# A nanobody against a fungal L-dopachrome isomerase

The target is L-dopachrome isomerase from Marasmiineae, possibly just one domain of the protein. The binder is a 122-residue nanobody, numbered sequentially along its chain rather than by an antibody scheme.

Target: MPTVEVKTNVKIDDVPAYILKLSKFSVETLSKPESYMNVIVSQNVPMSFNGTLDPAFQCTITSLGNINPDANVKYSAAFSKFFEETLKVPNDRGYITFIDPGRSHLGYQGTTFAELFGGKK

Starting nanobody: QVQLVESGGGSAQPGGSLRLSCAVSGSTDKIATAGWFRQAPGKQRELVARIIVRIDRINYADSVKGRFTISRDNGWNTVYLQSNSLKPEDSAVYYCNVELAIPEVDELEPYWGQGTQVTVSS

Folding the sequences together gives this model.
Amino acid sequence: MPTVEVKTNVKIDDVPAYILKLSKFSVETLSKPESYMNVIVSQNVPMSFNGTLDPAFQCTITSLGNINPDANVKYSAAFSKFFEETLKVPNDRGYITFIDPGRSHLGYQGTTFAELFGGKK
Amino acid sequence: QVQLVESGGGSAQPGGSLRLSCAVSGSTDKIATAGWFRQAPGKQRELVARIIVRIDRINYADSVKGRFTISRDNGWNTVYLQSNSLKPEDSAVYYCNVELAIPEVDELEPYWGQGTQVTVSS
Repeated sequence: MPTVEVKTNVKIDDVPAYILKLSKFSVETLSKPESYMNVIVSQNVPMSFNGTLDPAFQCTITSLGNINPDANVKYSAAFSKFFEETLKVPNDRGYITFIDPGRSHLGYQGTTFAELFGGKK
Repeated sequence: QVQLVESGGGSAQPGGSLRLSCAVSGSTDKIATAGWFRQAPGKQRELVARIIVRIDRINYADSVKGRFTISRDNGWNTVYLQSNSLKPEDSAVYYCNVELAIPEVDELEPYWGQGTQVTVSS
């Protein structure tokens, strides 16, 4: 189910290719299958960090069951390195928000993951 | 893990009927959804009918409502699609799909059959 959303003030020359590259990277890093991976990239978004308009990013990662303090440290390191390499943004000019919404707060197929996982009655 | 094998495809006249079956082998107690999709040449695969197992809720594509009926046996070892009042536009490869809930990693995992051809004369 993971969603990965990146906003940046950096221009990305080939956005579709970048989306697919980030998707593959996210599969490996989050240890989640690509079948339900959702990736959104917004380039050229006006933003500041520390009161300047220099290159920056915001990233939100939403995932069930694998968001926790120890794992998040590893995710933060890996995603920050990925953005530094691909966007040329230093790791201190963007935040990565980690969210586990819980099964009952995540909708899919007109229902929730709580109902999808609830089994037969 | 499950394996899916479709059967019951073939040729029909307009207005005819076909009953598709999907044999589900393996562990069925984790099935979250079961359904049928179809794909005509040069088109995207589209949902035909799906059951959400826990609530026994059935969704049909608008194009098949009132003509097609999805059902299953009590053990979820077979999923059926009764396809009535067939039209030439129903011609496609029909795929059985299940999504297993994998609680250990909080994920769904999709499984697909190999497909069965349905051809309705024009």

The site combines a short target helix, carrying F113, E115, L116 and F117, with loops that supply M1, K32, Y36, R103, Y108 and Q109. The nanobody's CDR3 reaches across the loops and aromatic side chains, while CDR2 lies along target T111, E115 and G118.

Every structure and binding effect described here is computed, not measured. Each step modifies the reference, the best design up to that point, and is compared with it.

## CDR3 and the aromatic patch

The first step, P to F at position 103, leaves predicted binding about the same. The proline rests against target F117, and the phenylalanine keeps that contact while also reaching target R103. The extra surface brings no evident benefit, so proline stays.

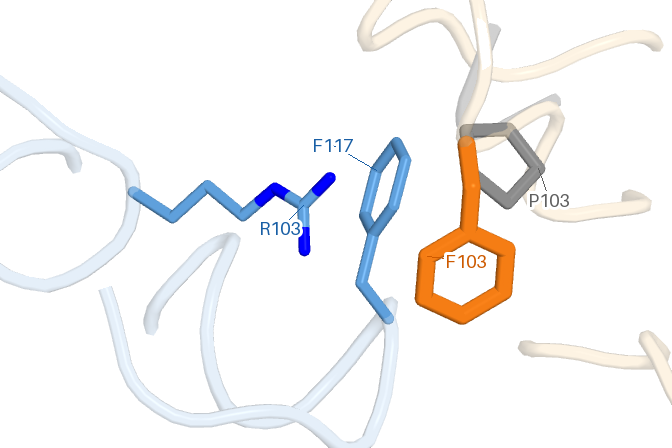
P to F at position 103 near target R103 and F117, with the old side chain gray, the new one orange and target residues blue. Only one of the repeated predictions is pictured each time, with dashes for its possible hydrogen bonds; some don't hold up in repeat predictions, and the text doesn't count them.

E to P at position 99 brings a large predicted loss. The glutamate hydrogen-bonds to target Y36 and Q109, whereas the proline variant cannot be placed reliably on the target. Proline has no polar side chain and also restricts the backbone, and either could be responsible.

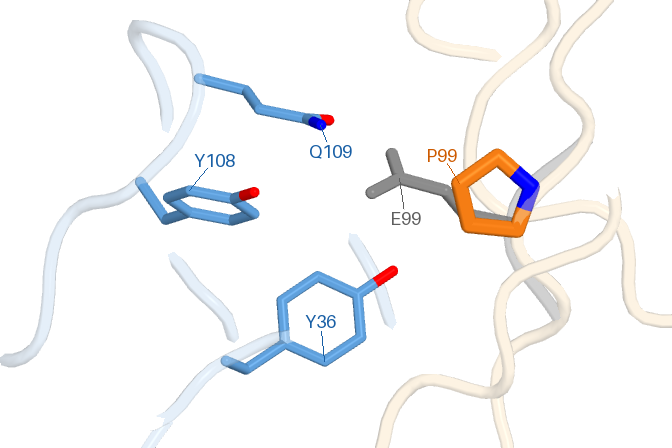
E to P at position 99, with target Y36, Y108 and Q109.

With I to K at position 102, predicted binding is essentially unchanged. Both side chains only graze target F117, which probably explains why a charge is tolerated here. Binder L108 picks up a contact with target M1, but the reference stands.

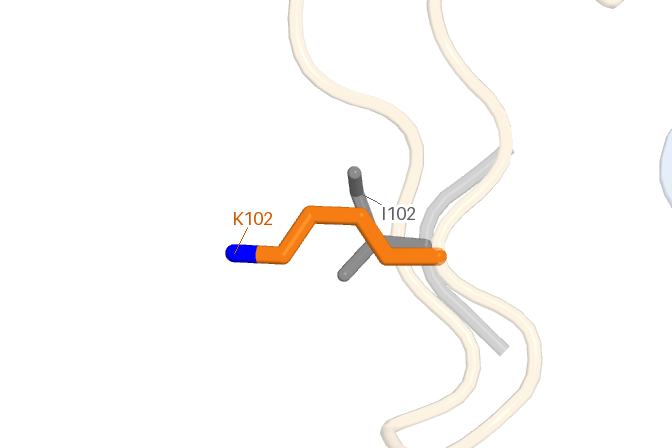
I to K at position 102, with no target residue near enough to be drawn.

After L to W at position 108, the nanobody is predicted to bind far more weakly. The leucine nestles among target Y36, Y108 and F113, and no dependable complex emerges with tryptophan. Its rigid double ring is probably too bulky for that space.

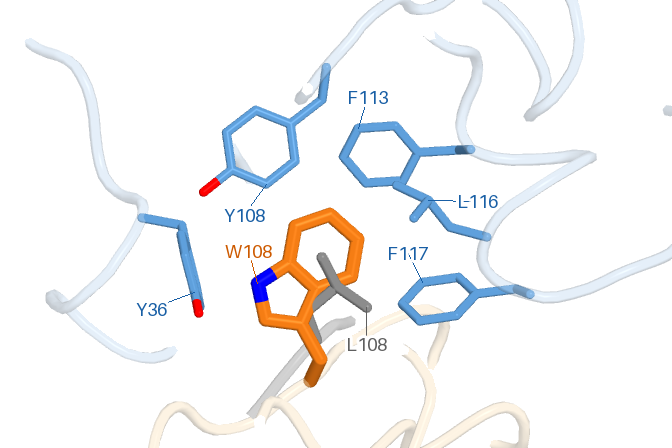
L to W at position 108, with target Y36, Y108, F113, L116 and F117.

## CDR1, CDR2 and the rim of the site

Pairing R to L at position 50 with P to Y at position 103 gives a predicted loss. The shorter leucine all but loses the arginine's contact with target Q109, and binder R54 leaves target E115. The tyrosine still meets target F117, adds a hydrogen bond to its backbone and reaches target K120. Since phenylalanine is neutral at 103, suspicion falls on position 50, but this step cannot separate the two.

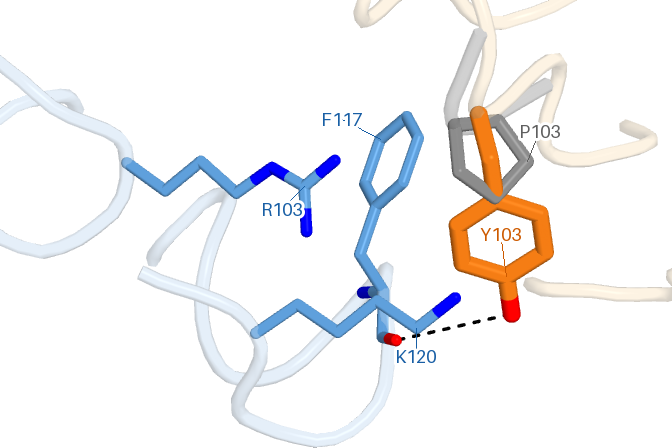
P to Y at position 103, with target R103, F117 and K120.

The next step combines A to R at position 32 with E to I at position 107, and the predicted loss is large. In the reference, the alanine touches target L116, while the glutamate forms a salt bridge with target K32, lies against P33 and hydrogen-bonds to the M1 backbone. The variant has no trustworthy binding geometry. Crowding by the arginine or removal of the glutamate's polar bonds could each contribute.

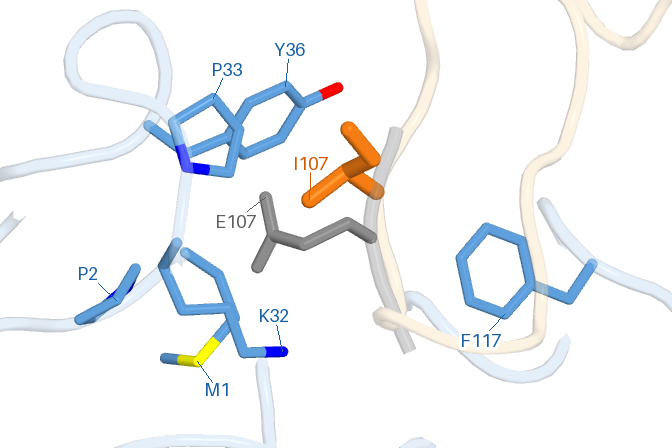
E to I at position 107, with target M1, P2, K32, P33, Y36 and F117.

R to Y at position 54 yields a predicted gain and becomes the reference. The arginine lies along target E115, G118 and G119, with a hydrogen bond to the G118 backbone. Tyrosine gives up that bond but stays against E115 and G118. Glycine leaves the backbone exposed, and a flat ring may cover it better than a flexible charged chain.

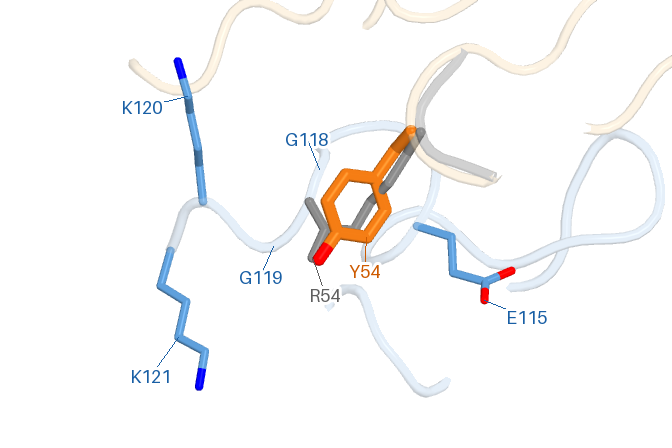
R to Y at position 54, with target E115, G118, G119, K120 and K121.

## The later part of CDR3 and target Y36

L to Y at position 108 produces a large predicted loss. The leucine's fit among target Y36, Y108 and F113 gives way to an uncertain placement of the whole nanobody. Together with the tryptophan result, this suggests that the aromatic pocket has little room for another ring.

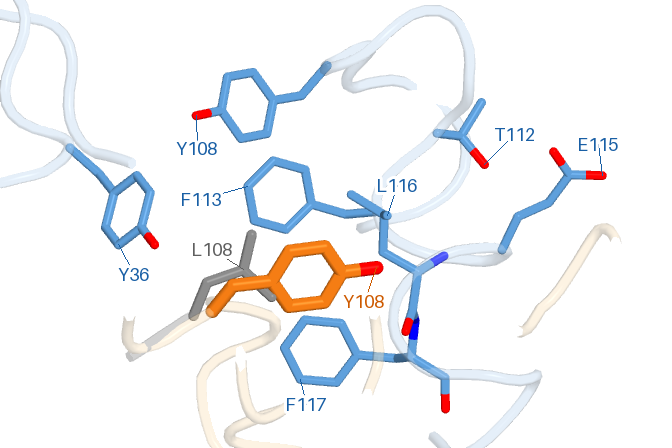
L to Y at position 108, laid onto the earlier design's pose, with target Y36, Y108, F113 and neighboring residues.

With E to T at position 107 and P to M at position 110, the design is predicted to bind more tightly, and both substitutions carry forward. The threonine gives up the salt bridge to target K32 and only brushes its surroundings, so that bridge appears dispensable. Methionine, like proline, sits against target Y36. Elsewhere, binder L108 gains contact with target M1 and binder P103 loses contact with target F117. This step alone cannot assign the credit.

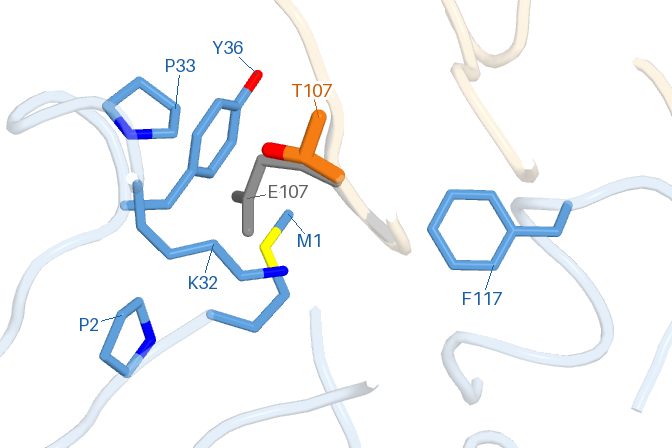
E to T at position 107, with target M1, P2, K32, P33, Y36 and F117.

A large predicted loss follows R to Y at position 50 together with L to T at position 108. In the reference, the arginine meets target Q109 and the leucine touches target M1, Y36, Y108, F113 and F117. The variant settles into no reliable arrangement. Small, polar threonine would plausibly underfill this hydrophobic pocket, although the tyrosine may share the blame.

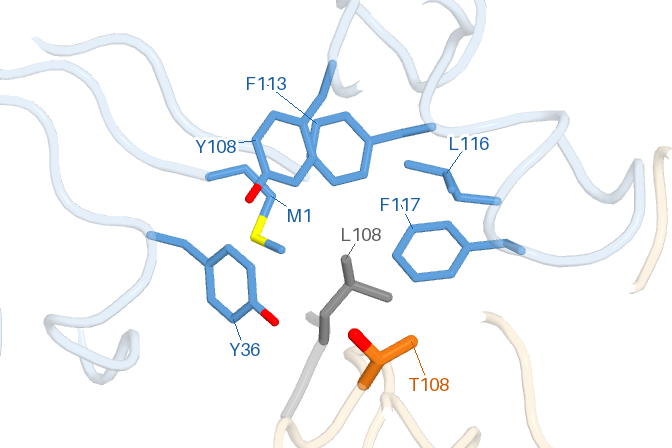
L to T at position 108, laid onto the earlier design's pose, with target M1, Y36, Y108, F113, L116 and F117.

Combining E to S at position 99 with L to I at position 108 leaves the nanobody predicted to bind much more weakly. Serine keeps the hydrogen bond to target Q109 but loses the one to Y36. Isoleucine, which branches closer to the backbone than leucine, trades target M1 and Y36 for L116. CDR1 gains contacts while CDR2 sheds several, suggesting a shifted binder. Both positions let go of target Y36, a plausible cause that cannot be pinned on either.

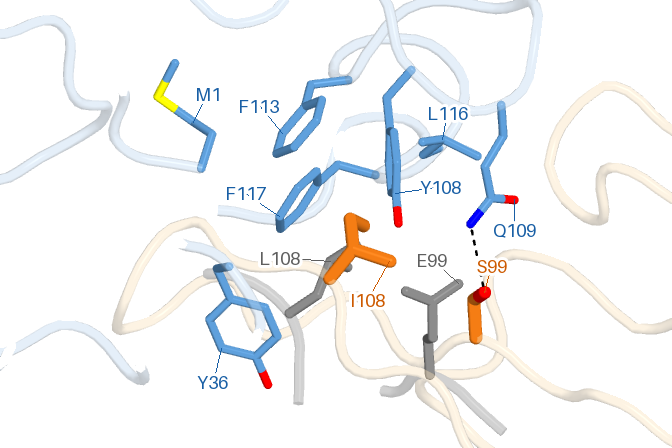
L to I at position 108 and E to S at position 99, with target Y36, Q109, F113 and neighboring residues.

Reverting M to P at position 110 gives a predicted loss. Both residues touch target Y36, so the contacts do not explain the difference. The reversal does show that methionine contributes in its own right when threonine occupies position 107.

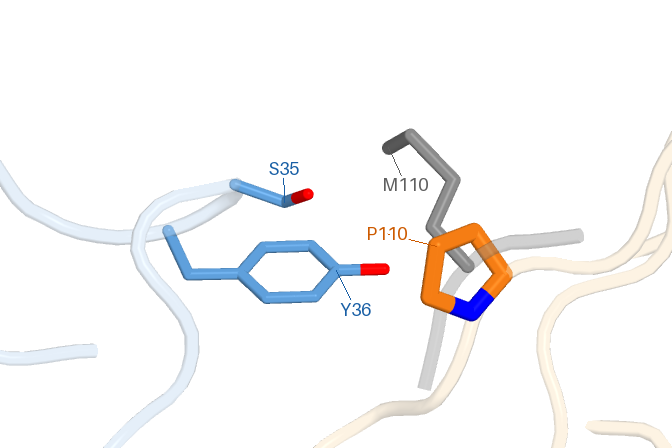
M to P at position 110, with target S35 and Y36.

For M to W at position 110, the outcome is a predicted loss as well. Tryptophan stays against target Y36 and adds a hydrogen bond to it, while binder D106 gains contact with target F117. These additions do not pay off. A flexible chain may adapt to this surface better than the ring of either tryptophan or proline.

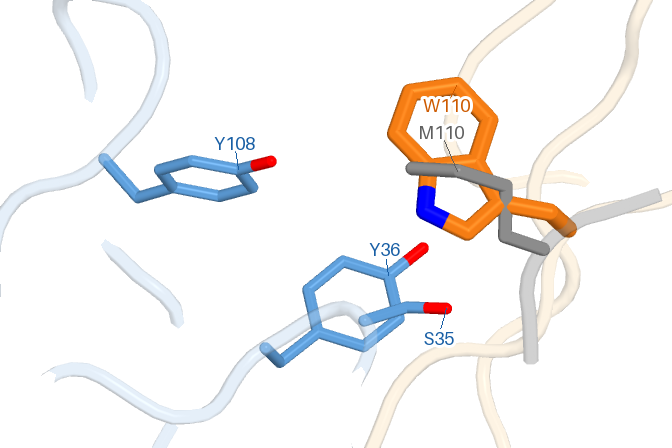
M to W at position 110, with target S35, Y36 and Y108.

## The target helix and its neighboring loops

Changing Y to R at position 54 results in a predicted loss. The arginine forms a salt bridge with target E115 and regains the hydrogen bond to the G118 backbone, but lacks the tyrosine's current contact with G119. Tyrosine is thus preferred in two backgrounds, perhaps because polar bonds near solvent do little more than replace bonds to water.

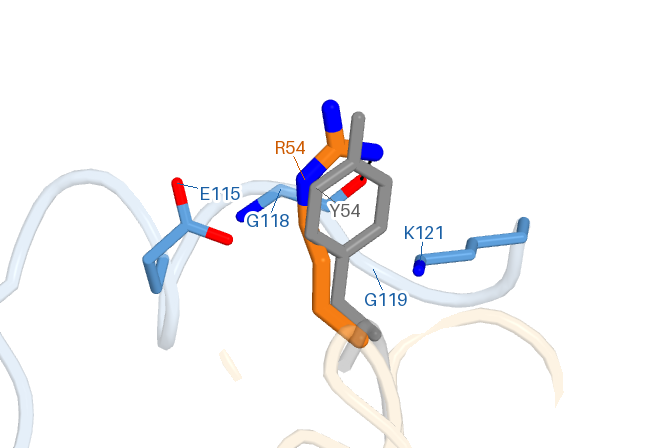
Y to R at position 54, with target E115, G118, G119 and K121.

L to M at position 108 delivers a predicted gain, making this variant the reference. Methionine keeps the contacts with target M1, Y36, F113 and F117 but drops the one with target Y108, and binder P103 returns to target F117. The pocket seems to suit a hydrophobic chain that is slim near the backbone, as leucine and methionine are, and methionine's flexibility may ease the fit further.

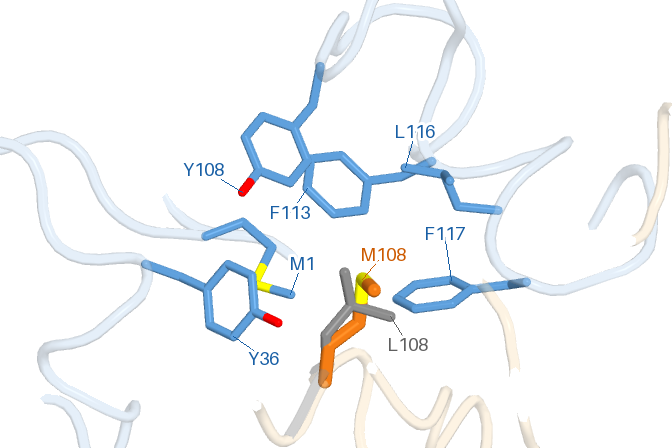
L to M at position 108, with target M1, Y36, Y108, F113, L116 and F117.

With D to F at position 106, the nanobody is predicted to bind more weakly. The backbone hydrogen bond to target K32 survives, as do contacts with target L64 and G65, but the salt bridge to target R103 becomes a simple contact. Binder M108 also shifts from target F113 toward target Y108. The lost charge pair is the likeliest explanation.

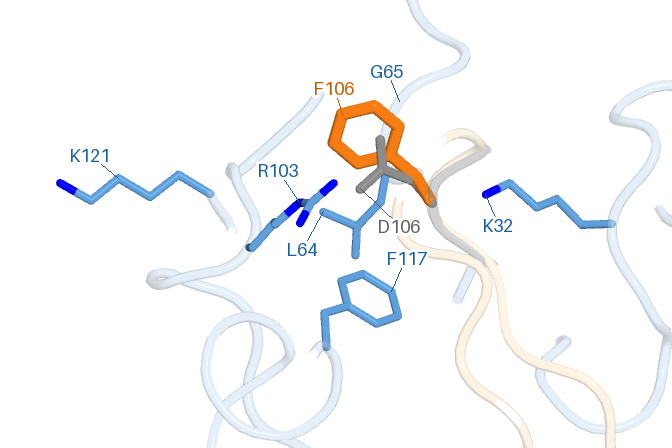
D to F at position 106, with target K32, L64, G65, R103, F117 and K121.

I to H at position 52, made alongside E to V at position 99, causes a large predicted loss. Histidine meets target Q109 instead of T111, and valine, unable to make the glutamate's two hydrogen bonds, hardly reaches target Y36. Binder Y54 also slips from target E115 and G119 toward F117. The result fits the other replacements of E99, though the histidine's share is unknown.

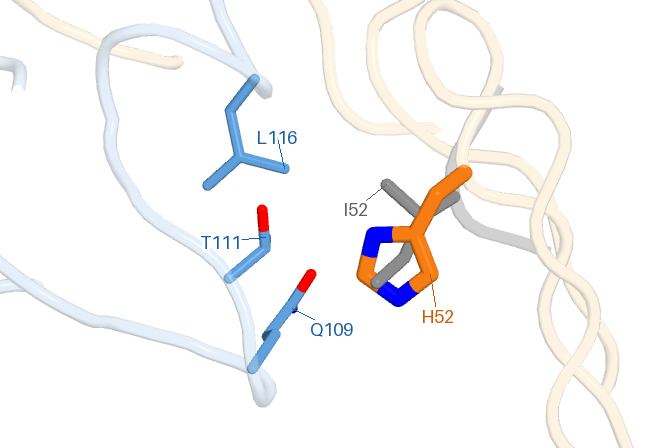
I to H at position 52, with target Q109, T111 and L116.

## The assembled interface

The best design carries R to Y at position 54, E to T at position 107, L to M at position 108 and P to M at position 110. It is predicted to bind far more tightly than the starting nanobody, and its interface is modelled with confidence.

Final nanobody: QVQLVESGGGSAQPGGSLRLSCAVSGSTDKIATAGWFRQAPGKQRELVARIIVYIDRINYADSVKGRFTISRDNGWNTVYLQSNSLKPEDSAVYYCNVELAIPEVDTMEMYWGQGTQVTVSS

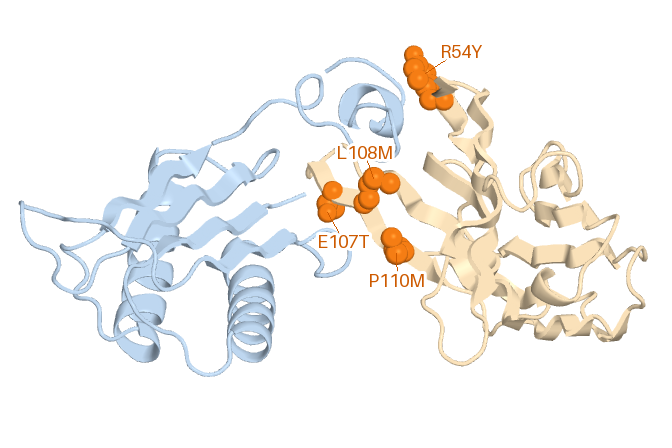
The whole final complex, with the target pale blue, the binder pale orange and side chains that differ from the start as orange spheres.

## What the target wants

The predictions favor a flexible hydrophobic side chain at binder position 108, ideally methionine, among target M1, Y36, F113 and F117. Aromatic rings there bring large predicted losses. Threonine and isoleucine also look unpromising, though each appears only alongside another substitution.

Two acidic binder residues look worth keeping: E99, which bonds to target Y36 and Q109, and D106, which pairs with target R103. The predictions also favor tyrosine over arginine at binder position 54, along the end of the target helix, and methionine over proline or tryptophan at 110, against target Y36.

Binder R50 and I52 are sensible defaults, although neither is tested alone. Positions 102 and 103 tolerate lysine and phenylalanine respectively, and position 107 can do without its charge. Avoid adding bulk or polar bonds for their own sake, since on this surface the predictions appear to reward fit more than extra contacts.